Designing a minibinder against a Rubrivirga thioredoxin family protein

An exposed strand edge beside a greasy helix poses a double chemical problem: a partner must satisfy backbone hydrogen-bonding groups while fitting side chains against the neighbouring nonpolar surface. This was the site on our target, a thioredoxin family protein from an unclassified Rubrivirga, and the binder was a 71-residue miniprotein. All structures and changes in binding described here were computed, and none was measured.

Target sequence: MRLVALLLTLAAPPALAQVEWAPLPAALEAAEAQDRPALVYVQAAWCGPCRRLERETFADPAVQDRLRRFTRARLTVDDRDRQHRVDAWRLSEAEWAAHYGAEATPTLVFLAPDGTVLGRQFGFLPSSGLLPILDTALAAAAPAPPEGETRR

Starting binder: QNPYEGYNAFYFNSKDGKPLIEVYWTEKGDYVYVYYVDKDGKLLKSEKVKKSKFSYEDVFKEVAKYVKENQ

Predicted complex (target, then binder):
């Protein structure tokens, strides 16, 4: 009787229940090492639109699927105590947020694998607004094939 | 009142870190405003896109095309 042998192949519809965030240096190091873009989320506990973004938009499985394509760090915009070292600089989270031009919340900062700032998005968005923005950043971060490599 | 209630701003750069495109809208506004800039930040053109006719996906498909062509 082969009742449920095939059901074992269904063991993994793995949607993340919530978005996971790494410390900034770890996210940037992983981005470069893995040739992946990075996303830096700048927020604060007092930021109502941030809580809405997390509750409504980041909870969407389609958004989570896109977010997994980035390495991911979170910064608290006004935290002057928690510090991170990146290369020669040790800065607070507030100072890193300022470095990325992300002093308002919520802000998503899009980085190339080498740490170059590709762009940023300020404000609350539902999934329908955020998905095309994430796709734009992912497309821009993807390496273009060399022209001489593509042959007919 | 809060003039920034529901305000959204999207900025995207060239690989040099120079502005390429800026997109602005409010949650309650009828339009999405798209500003195309040169490497010095000078306005090349702008568009006022009516939300009743074009989705965010439509707008950002064109934004993505512009970004790709100017990387």
């Amino acid at each position: 009787m082969r009742l449920v042998a095939l059901l074992l192949t269904l063991a993994a519809p793995p949607a993340l229940a919530q978005v996971e965030w790494a410390p900034l240096p770890a996210a940037l190091e992983a981005a470069e090492a893995q040739d992946r873009p990075a996303l830096v989320y700048v927020q604060a506990a007092w930021c109502g639109p941030c809580r809405r973004l997390e509750r409504e938009t980041f909870a969407d499985p389609a958004v989570q699927d896109r977010l997994r394509r980035f390495t991911r760090a979170r910064l608290t915009v006004d935290d002057r105590d928690r510090q991170h070292r990146v290369d020669a600089w040790r800065l607070s989270e507030a100072e890193w947020a300022a470095h990325y031009g992300a002093e308002a919340t919520p802000t998503l900062v899009f980085l190339a694998p080498d740490g170059t700032v590709l762009g940023r998005q300020f404000g609350f968005l539902p999934s329908s607004g955020l998905l095309p923005i994430l796709d734009t950043a992912l497309a821009a971060a993807a390496p273009a094939p060399p022209e001489g490599e593509t042959r007919r | 009142q809060n003039p920034y209630e529901g305000y959204n701003a999207f900025y995207f750069n060239s690989k040099d870190g120079k502005p390429l495109i800026e997109v602005y809208w409010t949650e309650k506004g009828d339009y999405v405003y798209v500003y195309y800039v040169d490497k010095d930040g000078k306005l090349l053109k702008s568009e006022k896109v009516k939300k009743s006719k074009f989705s965010y996906e439509d707008v950002f498909k064109e934004v993505a095309k512009y970004v790709k062509e100017n990387q």

Initially, the binder's first strand paired with the target's L118 to F122, while its helix lay against the target's P132, I133 and T136. Each trial edited the baseline, the best design up to that point. Edited positions are always the binder's.

The first trial, A9S, changed a strand residue that paired through its backbone with the target's F122. Our model suggested that it hindered recognition. The pairing survived, and the binder's Y56 gained contact with the target's L125, so the contacts did not explain the loss.

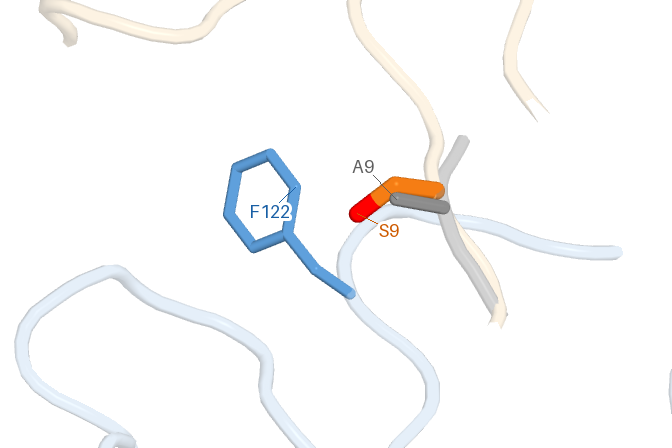
A9S beside the target's F122, with the old side chain gray, the new one orange and target residues blue. Only one of the repeated predictions is pictured each time, with dashes for its possible hydrogen bonds; the text goes by what most predictions agree on, which may be fewer bonds.

Trial 2 combined N8L, A9P and N13F along that strand. N8 had hydrogen-bonded to the target's Q121 and F124, and N13 to the backbone of V117 and L118. The resulting binder was predicted to grip far less firmly, with no reliable placement. Proline lacks the amide hydrogen used in strand pairing, making it a suspect, though any of the edits could have contributed.

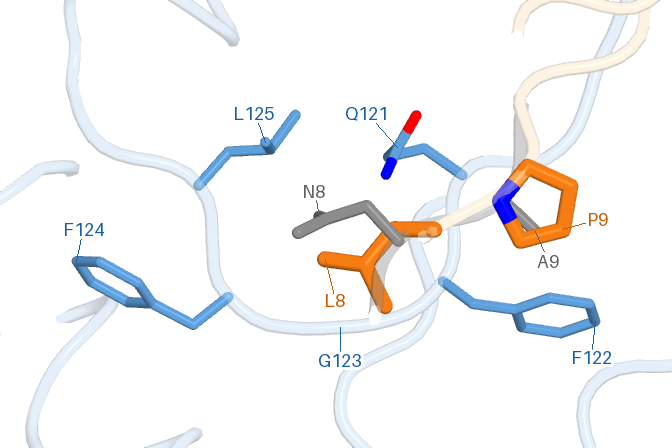
N8L and A9P with the target's Q121 to L125.

Trial 3 made K15I, E27D and F60N. K15 grazed the target's T116 and A140, E27 grazed its R52, and F60 rested against P132 and I133. The modelled interaction lost much of its strength, and the binding mode became uncertain. Polar asparagine probably suited that nonpolar patch poorly, but it was not tested alone.

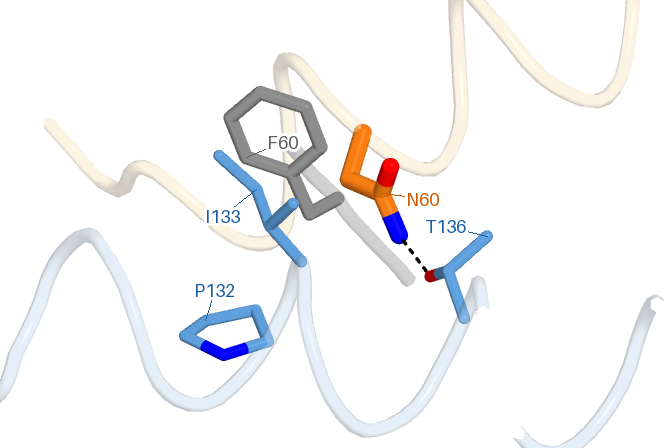
F60N with the target's P132, I133 and T136.

Trial 4 replaced the same helix phenylalanine alone, with F60S. Computed binding was much weaker. Serine hydrogen-bonded to the target's P132 backbone but no longer reached I133, and the binder's A64 left T136. A hydrogen bond apparently could not replace the nonpolar coverage.

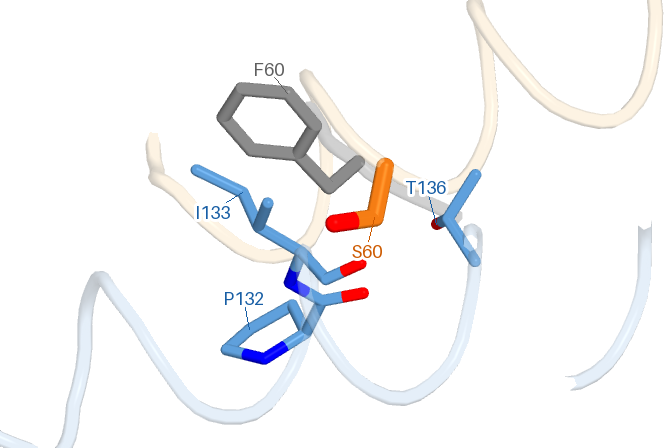
F60S with the target's P132, I133 and T136.

Trial 5, N8S, shortened the residue that bonded to the target's Q121 and F124 and lay against G123 and L125. The model suggested enhanced recognition, and this became the baseline. Serine only brushed the target, while the binder's Y56 settled against L125. Perhaps a smaller residue eased the fit, though the same Y56 contact had accompanied a loss with A9S.

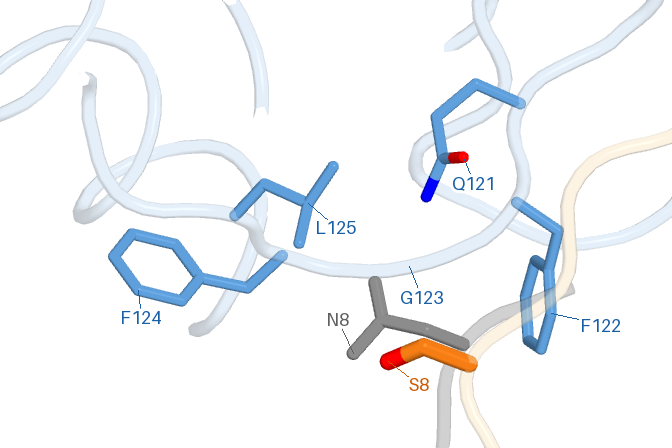
N8S with the target's Q121 to L125.

Trial 6 combined Y4F, S8N and N13G. Y4 had no lasting contact, S8 only slight ones, and N13 held the target's V117 and L118. This binder was expected to grip about as firmly as the baseline, which was kept. N8 recovered its bond to F124, while G13 lost V117 but still paired with L118. Opposing effects may have cancelled.

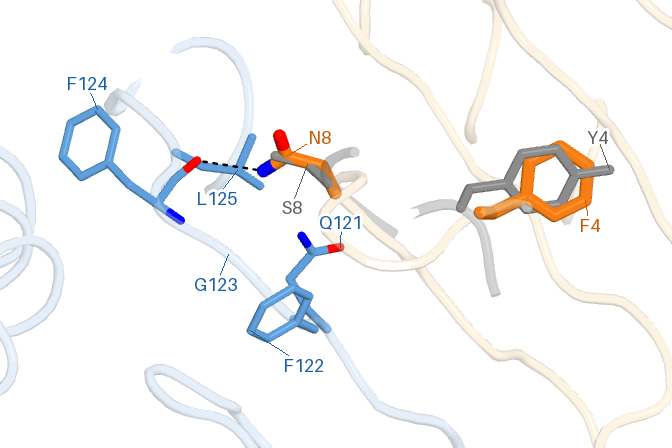
S8N and Y4F, shown with the target's Q121 to L125.

Trial 7 paired Q1L, at a terminus with no steady contact, with F10I, whose ring lay among the target's F110, R120, Q121 and I133. The predicted interaction lost considerable strength. L1 merely grazed the target's P49 and F124, and I10 retained only I133. The shorter, branched side chain probably left that space underfilled.

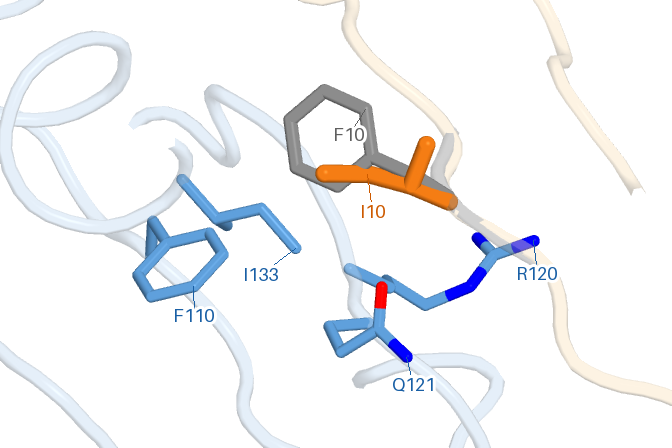
F10I with the target's F110, R120, Q121 and I133.

Trial 8 made A9S, F10W and F60Y, altering the residue paired with the target's F122 and both phenylalanines touching I133. The calculation gave much weaker binding and no dependable pose. Larger rings may have crowded each other, although A9S had already been unfavorable alone.

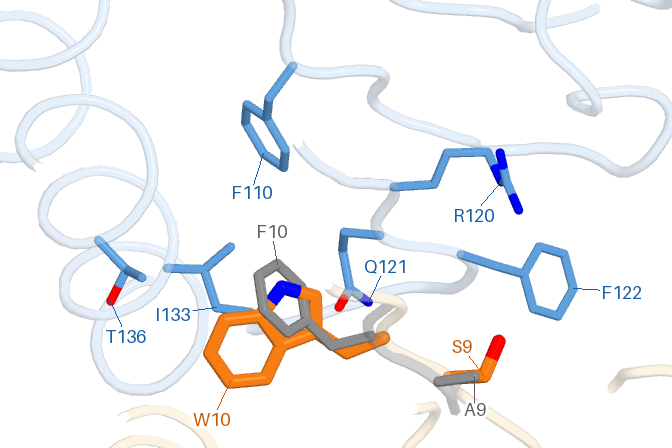
F10W and A9S with the target's F110, R120 to F122, I133 and T136.

Trial 9 replaced three aromatics through Y11Q, F12M and F60L. Y11 lay along the target's R120, F12 against L118, T136 and A140, and F60 against P132 and I133. Recognition improved in the model, and all three edits were carried forward. Q11 kept the backbone pairing and added a hydrogen bond to R120, M12 held only T136, and L60 covered the same residues as before. The binder's K15 also reached the backbone of A140, and its E57 met P132. Glutamine is a natural acceptor for arginine, but no edit could be credited individually.

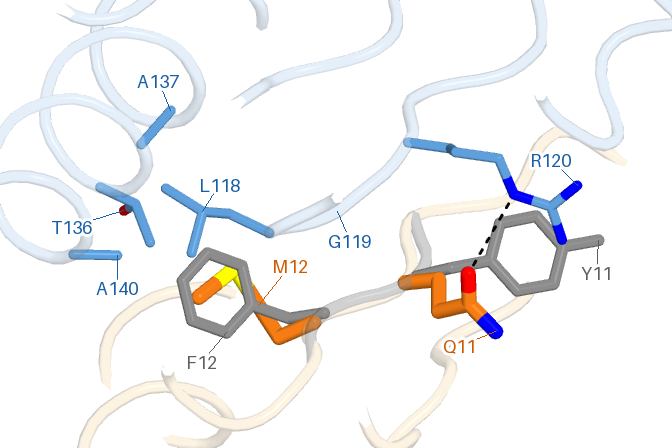
F12M and Y11Q with the target's L118 to R120, T136, A137 and A140.

Trial 10 combined Y4F, F10R and E57A. By now Y4 touched the target's F122, F10 touched F110, Q121, I133 and T136, and E57 touched P132. The predicted grip was far looser, and the binder could not be placed with confidence. Putting a charge into the largely nonpolar seat of F10 was the likeliest cause.

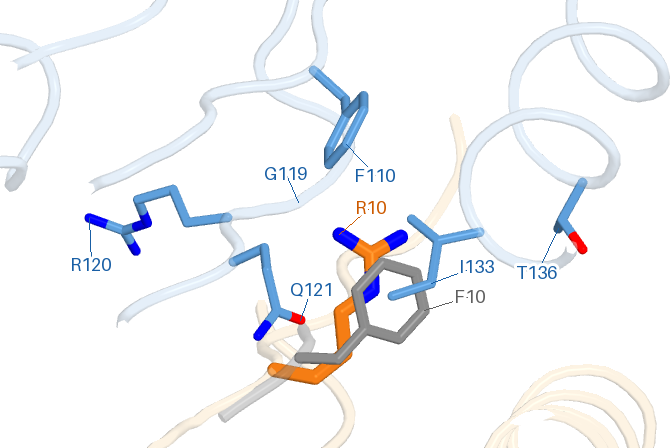
F10R with the target's F110, G119 to Q121, I133 and T136.

Trial 11 made Q11L, M12F and L60F, at the residues meeting the target's R120, T136 and the P132/I133 pair, respectively. The modelled interaction weakened sharply. L11 kept only the backbone pairing, F12 made glancing contacts, and F60 touched the same pair, while K15 lost its hydrogen bonds. Since both phenylalanines had served in earlier baselines, leucine's inability to hydrogen-bond through its side chain plausibly mattered.

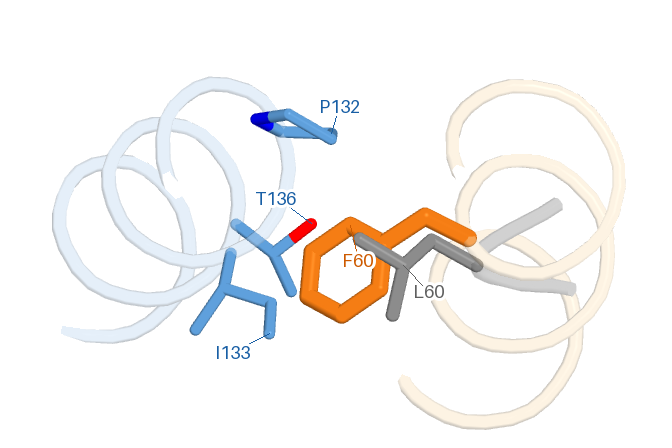
L60F with the target's P132, I133 and T136.

Trial 12 joined A9P, at the pairing with the target's F122, to S14E, in a loop skimming L118. Computed binding fell steeply, with no trustworthy pose. Both proline-9 variants had now behaved this way, consistent with a broken strand pairing, though neither isolated it.

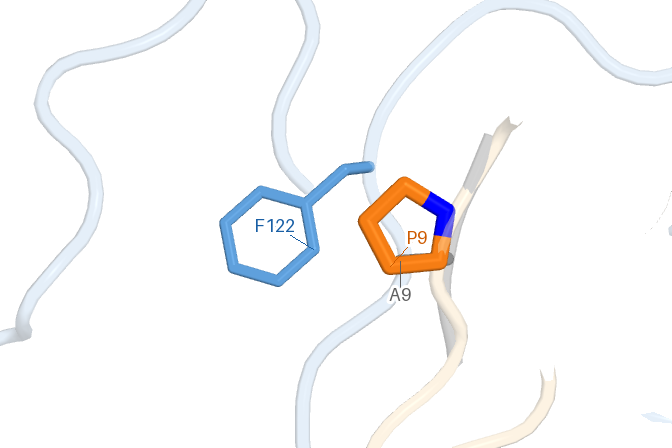
A9P beside the target's F122.

Trial 13 made Y7L and L60Y. Y7 brushed the target's F122, and L60 covered P132 and I133. The model suggested poorer recognition. L7 made no lasting contact, and although Y60 added G129, the binder's F10 lost T136, K15 lost A140 and E57 lost P132. The bulkier ring may have displaced its neighbours.

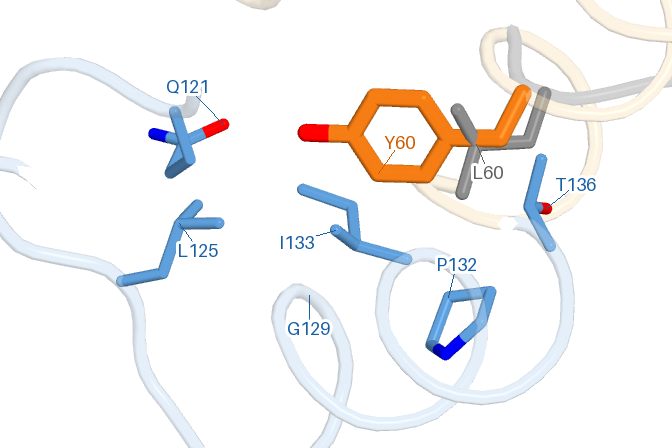
L60Y with the target's Q121, L125, G129, P132, I133 and T136.

Trial 14, K15I, changed a loop lysine that hydrogen-bonded to the target's backbone at A140 and A142. The binder was predicted to hold less firmly. Isoleucine only grazed T116, so losing the amine that met carbonyls at the end of the target's helix was the probable cost.

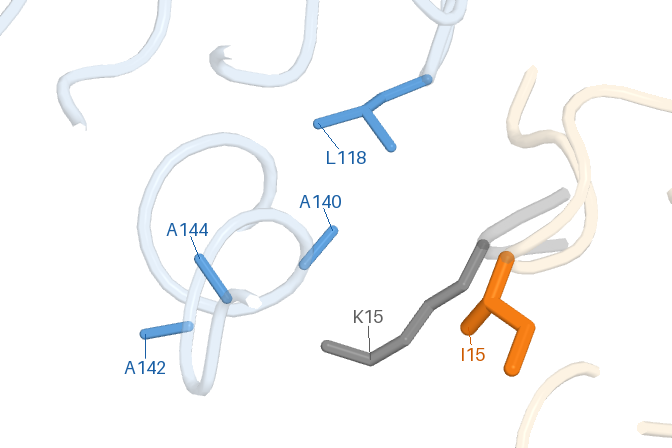
K15I with the target's L118, A140, A142 and A144.

Trial 15 combined N13F and Y56D. N13 bonded to the target's V117 and L118, while Y56 spread across L125, P126, S128 and G129. The computed interaction lost a great deal of strength. F13 kept the pairing and lay against V117, G119 and R120, but D56 had no steady contact, the binder shifted, and K15 and E57 lost their holds. Exchanging a broad ring for a short charged group probably unseated the helix, though N13F may have shared the blame.

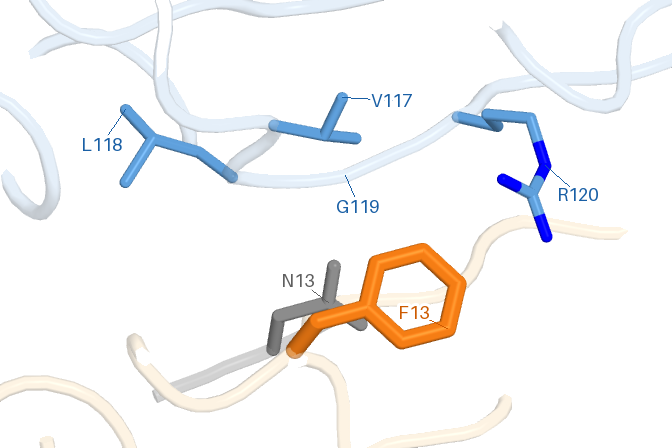
N13F with the target's V117 to R120.

Trial 16 made M12Y, at the contact with the target's T136, and K50P, at a position with no lasting target contact. Computed binding was tighter, and both edits were kept. Y12 spanned T136 and A140, and Q11 now also lay against R120, although F10 lost F110 and K15 its bond to A140. The ring's wider coverage may have helped, but P50, still out of contact, could have acted through the fold.

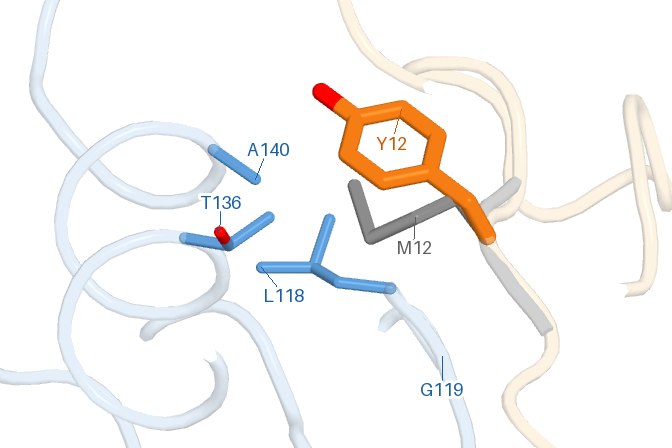
M12Y with the target's L118, G119, T136 and A140.

Trial 17 paired Y7I and E57F, whose original residues skimmed the target's F122 and rested on P132, respectively. The model suggested that recognition suffered. I7 made only light contacts and F57 still touched just P132, while S8 gained a bond to F124 and F10 regained F110. The contacts offered no clear explanation.

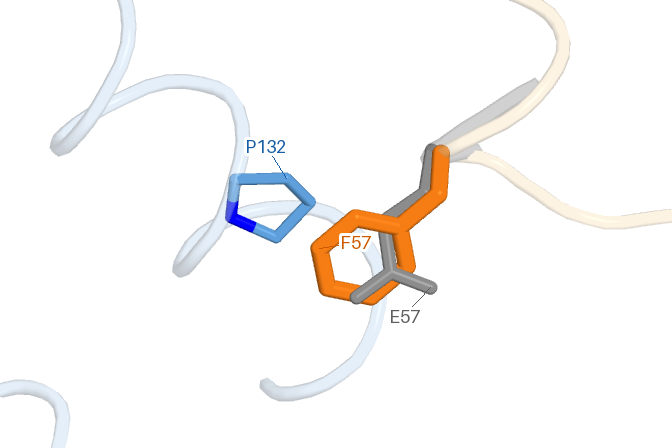
E57F beside the target's P132.

The best design overall came from trial 16 and carried N8S, Y11Q, F12Y, K50P and F60L. It was predicted to bind far better than the start, with a confidently modelled interface.

Final binder: QNPYEGYSAFQYNSKDGKPLIEVYWTEKGDYVYVYYVDKDGKLLKSEKVPKSKFSYEDVLKEVAKYVKENQ

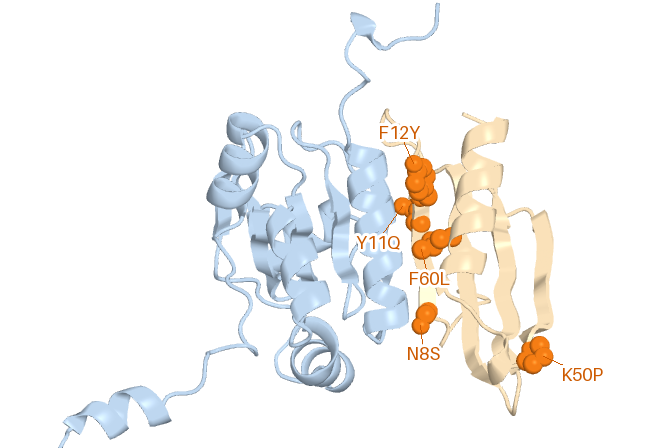
The final complex, with the target pale blue, the binder pale orange and side chains that differ from the start as orange spheres.

For this target, the predictions favor an unbroken binder strand in which positions 9, 11 and 13 pair with the target's F122, R120 and L118. Serine suited position 8, alanine position 9, and glutamine position 11, where it could hydrogen-bond to R120. Facing the target's helix, they favor phenylalanine at 10 against I133, tyrosine at 12 over T136 and A140, and a moderately sized hydrophobe such as leucine at 60 against P132 and I133. Tyrosine at 56, covering L125 and its neighbours, and lysine at 15 appear worth keeping. They disfavor serine at 9, small polar residues at 60 and isoleucine at 15. On evidence from combined edits only, they also argue against proline in the pairing strand, charge at 10 or 56, and larger rings at 10 or 60.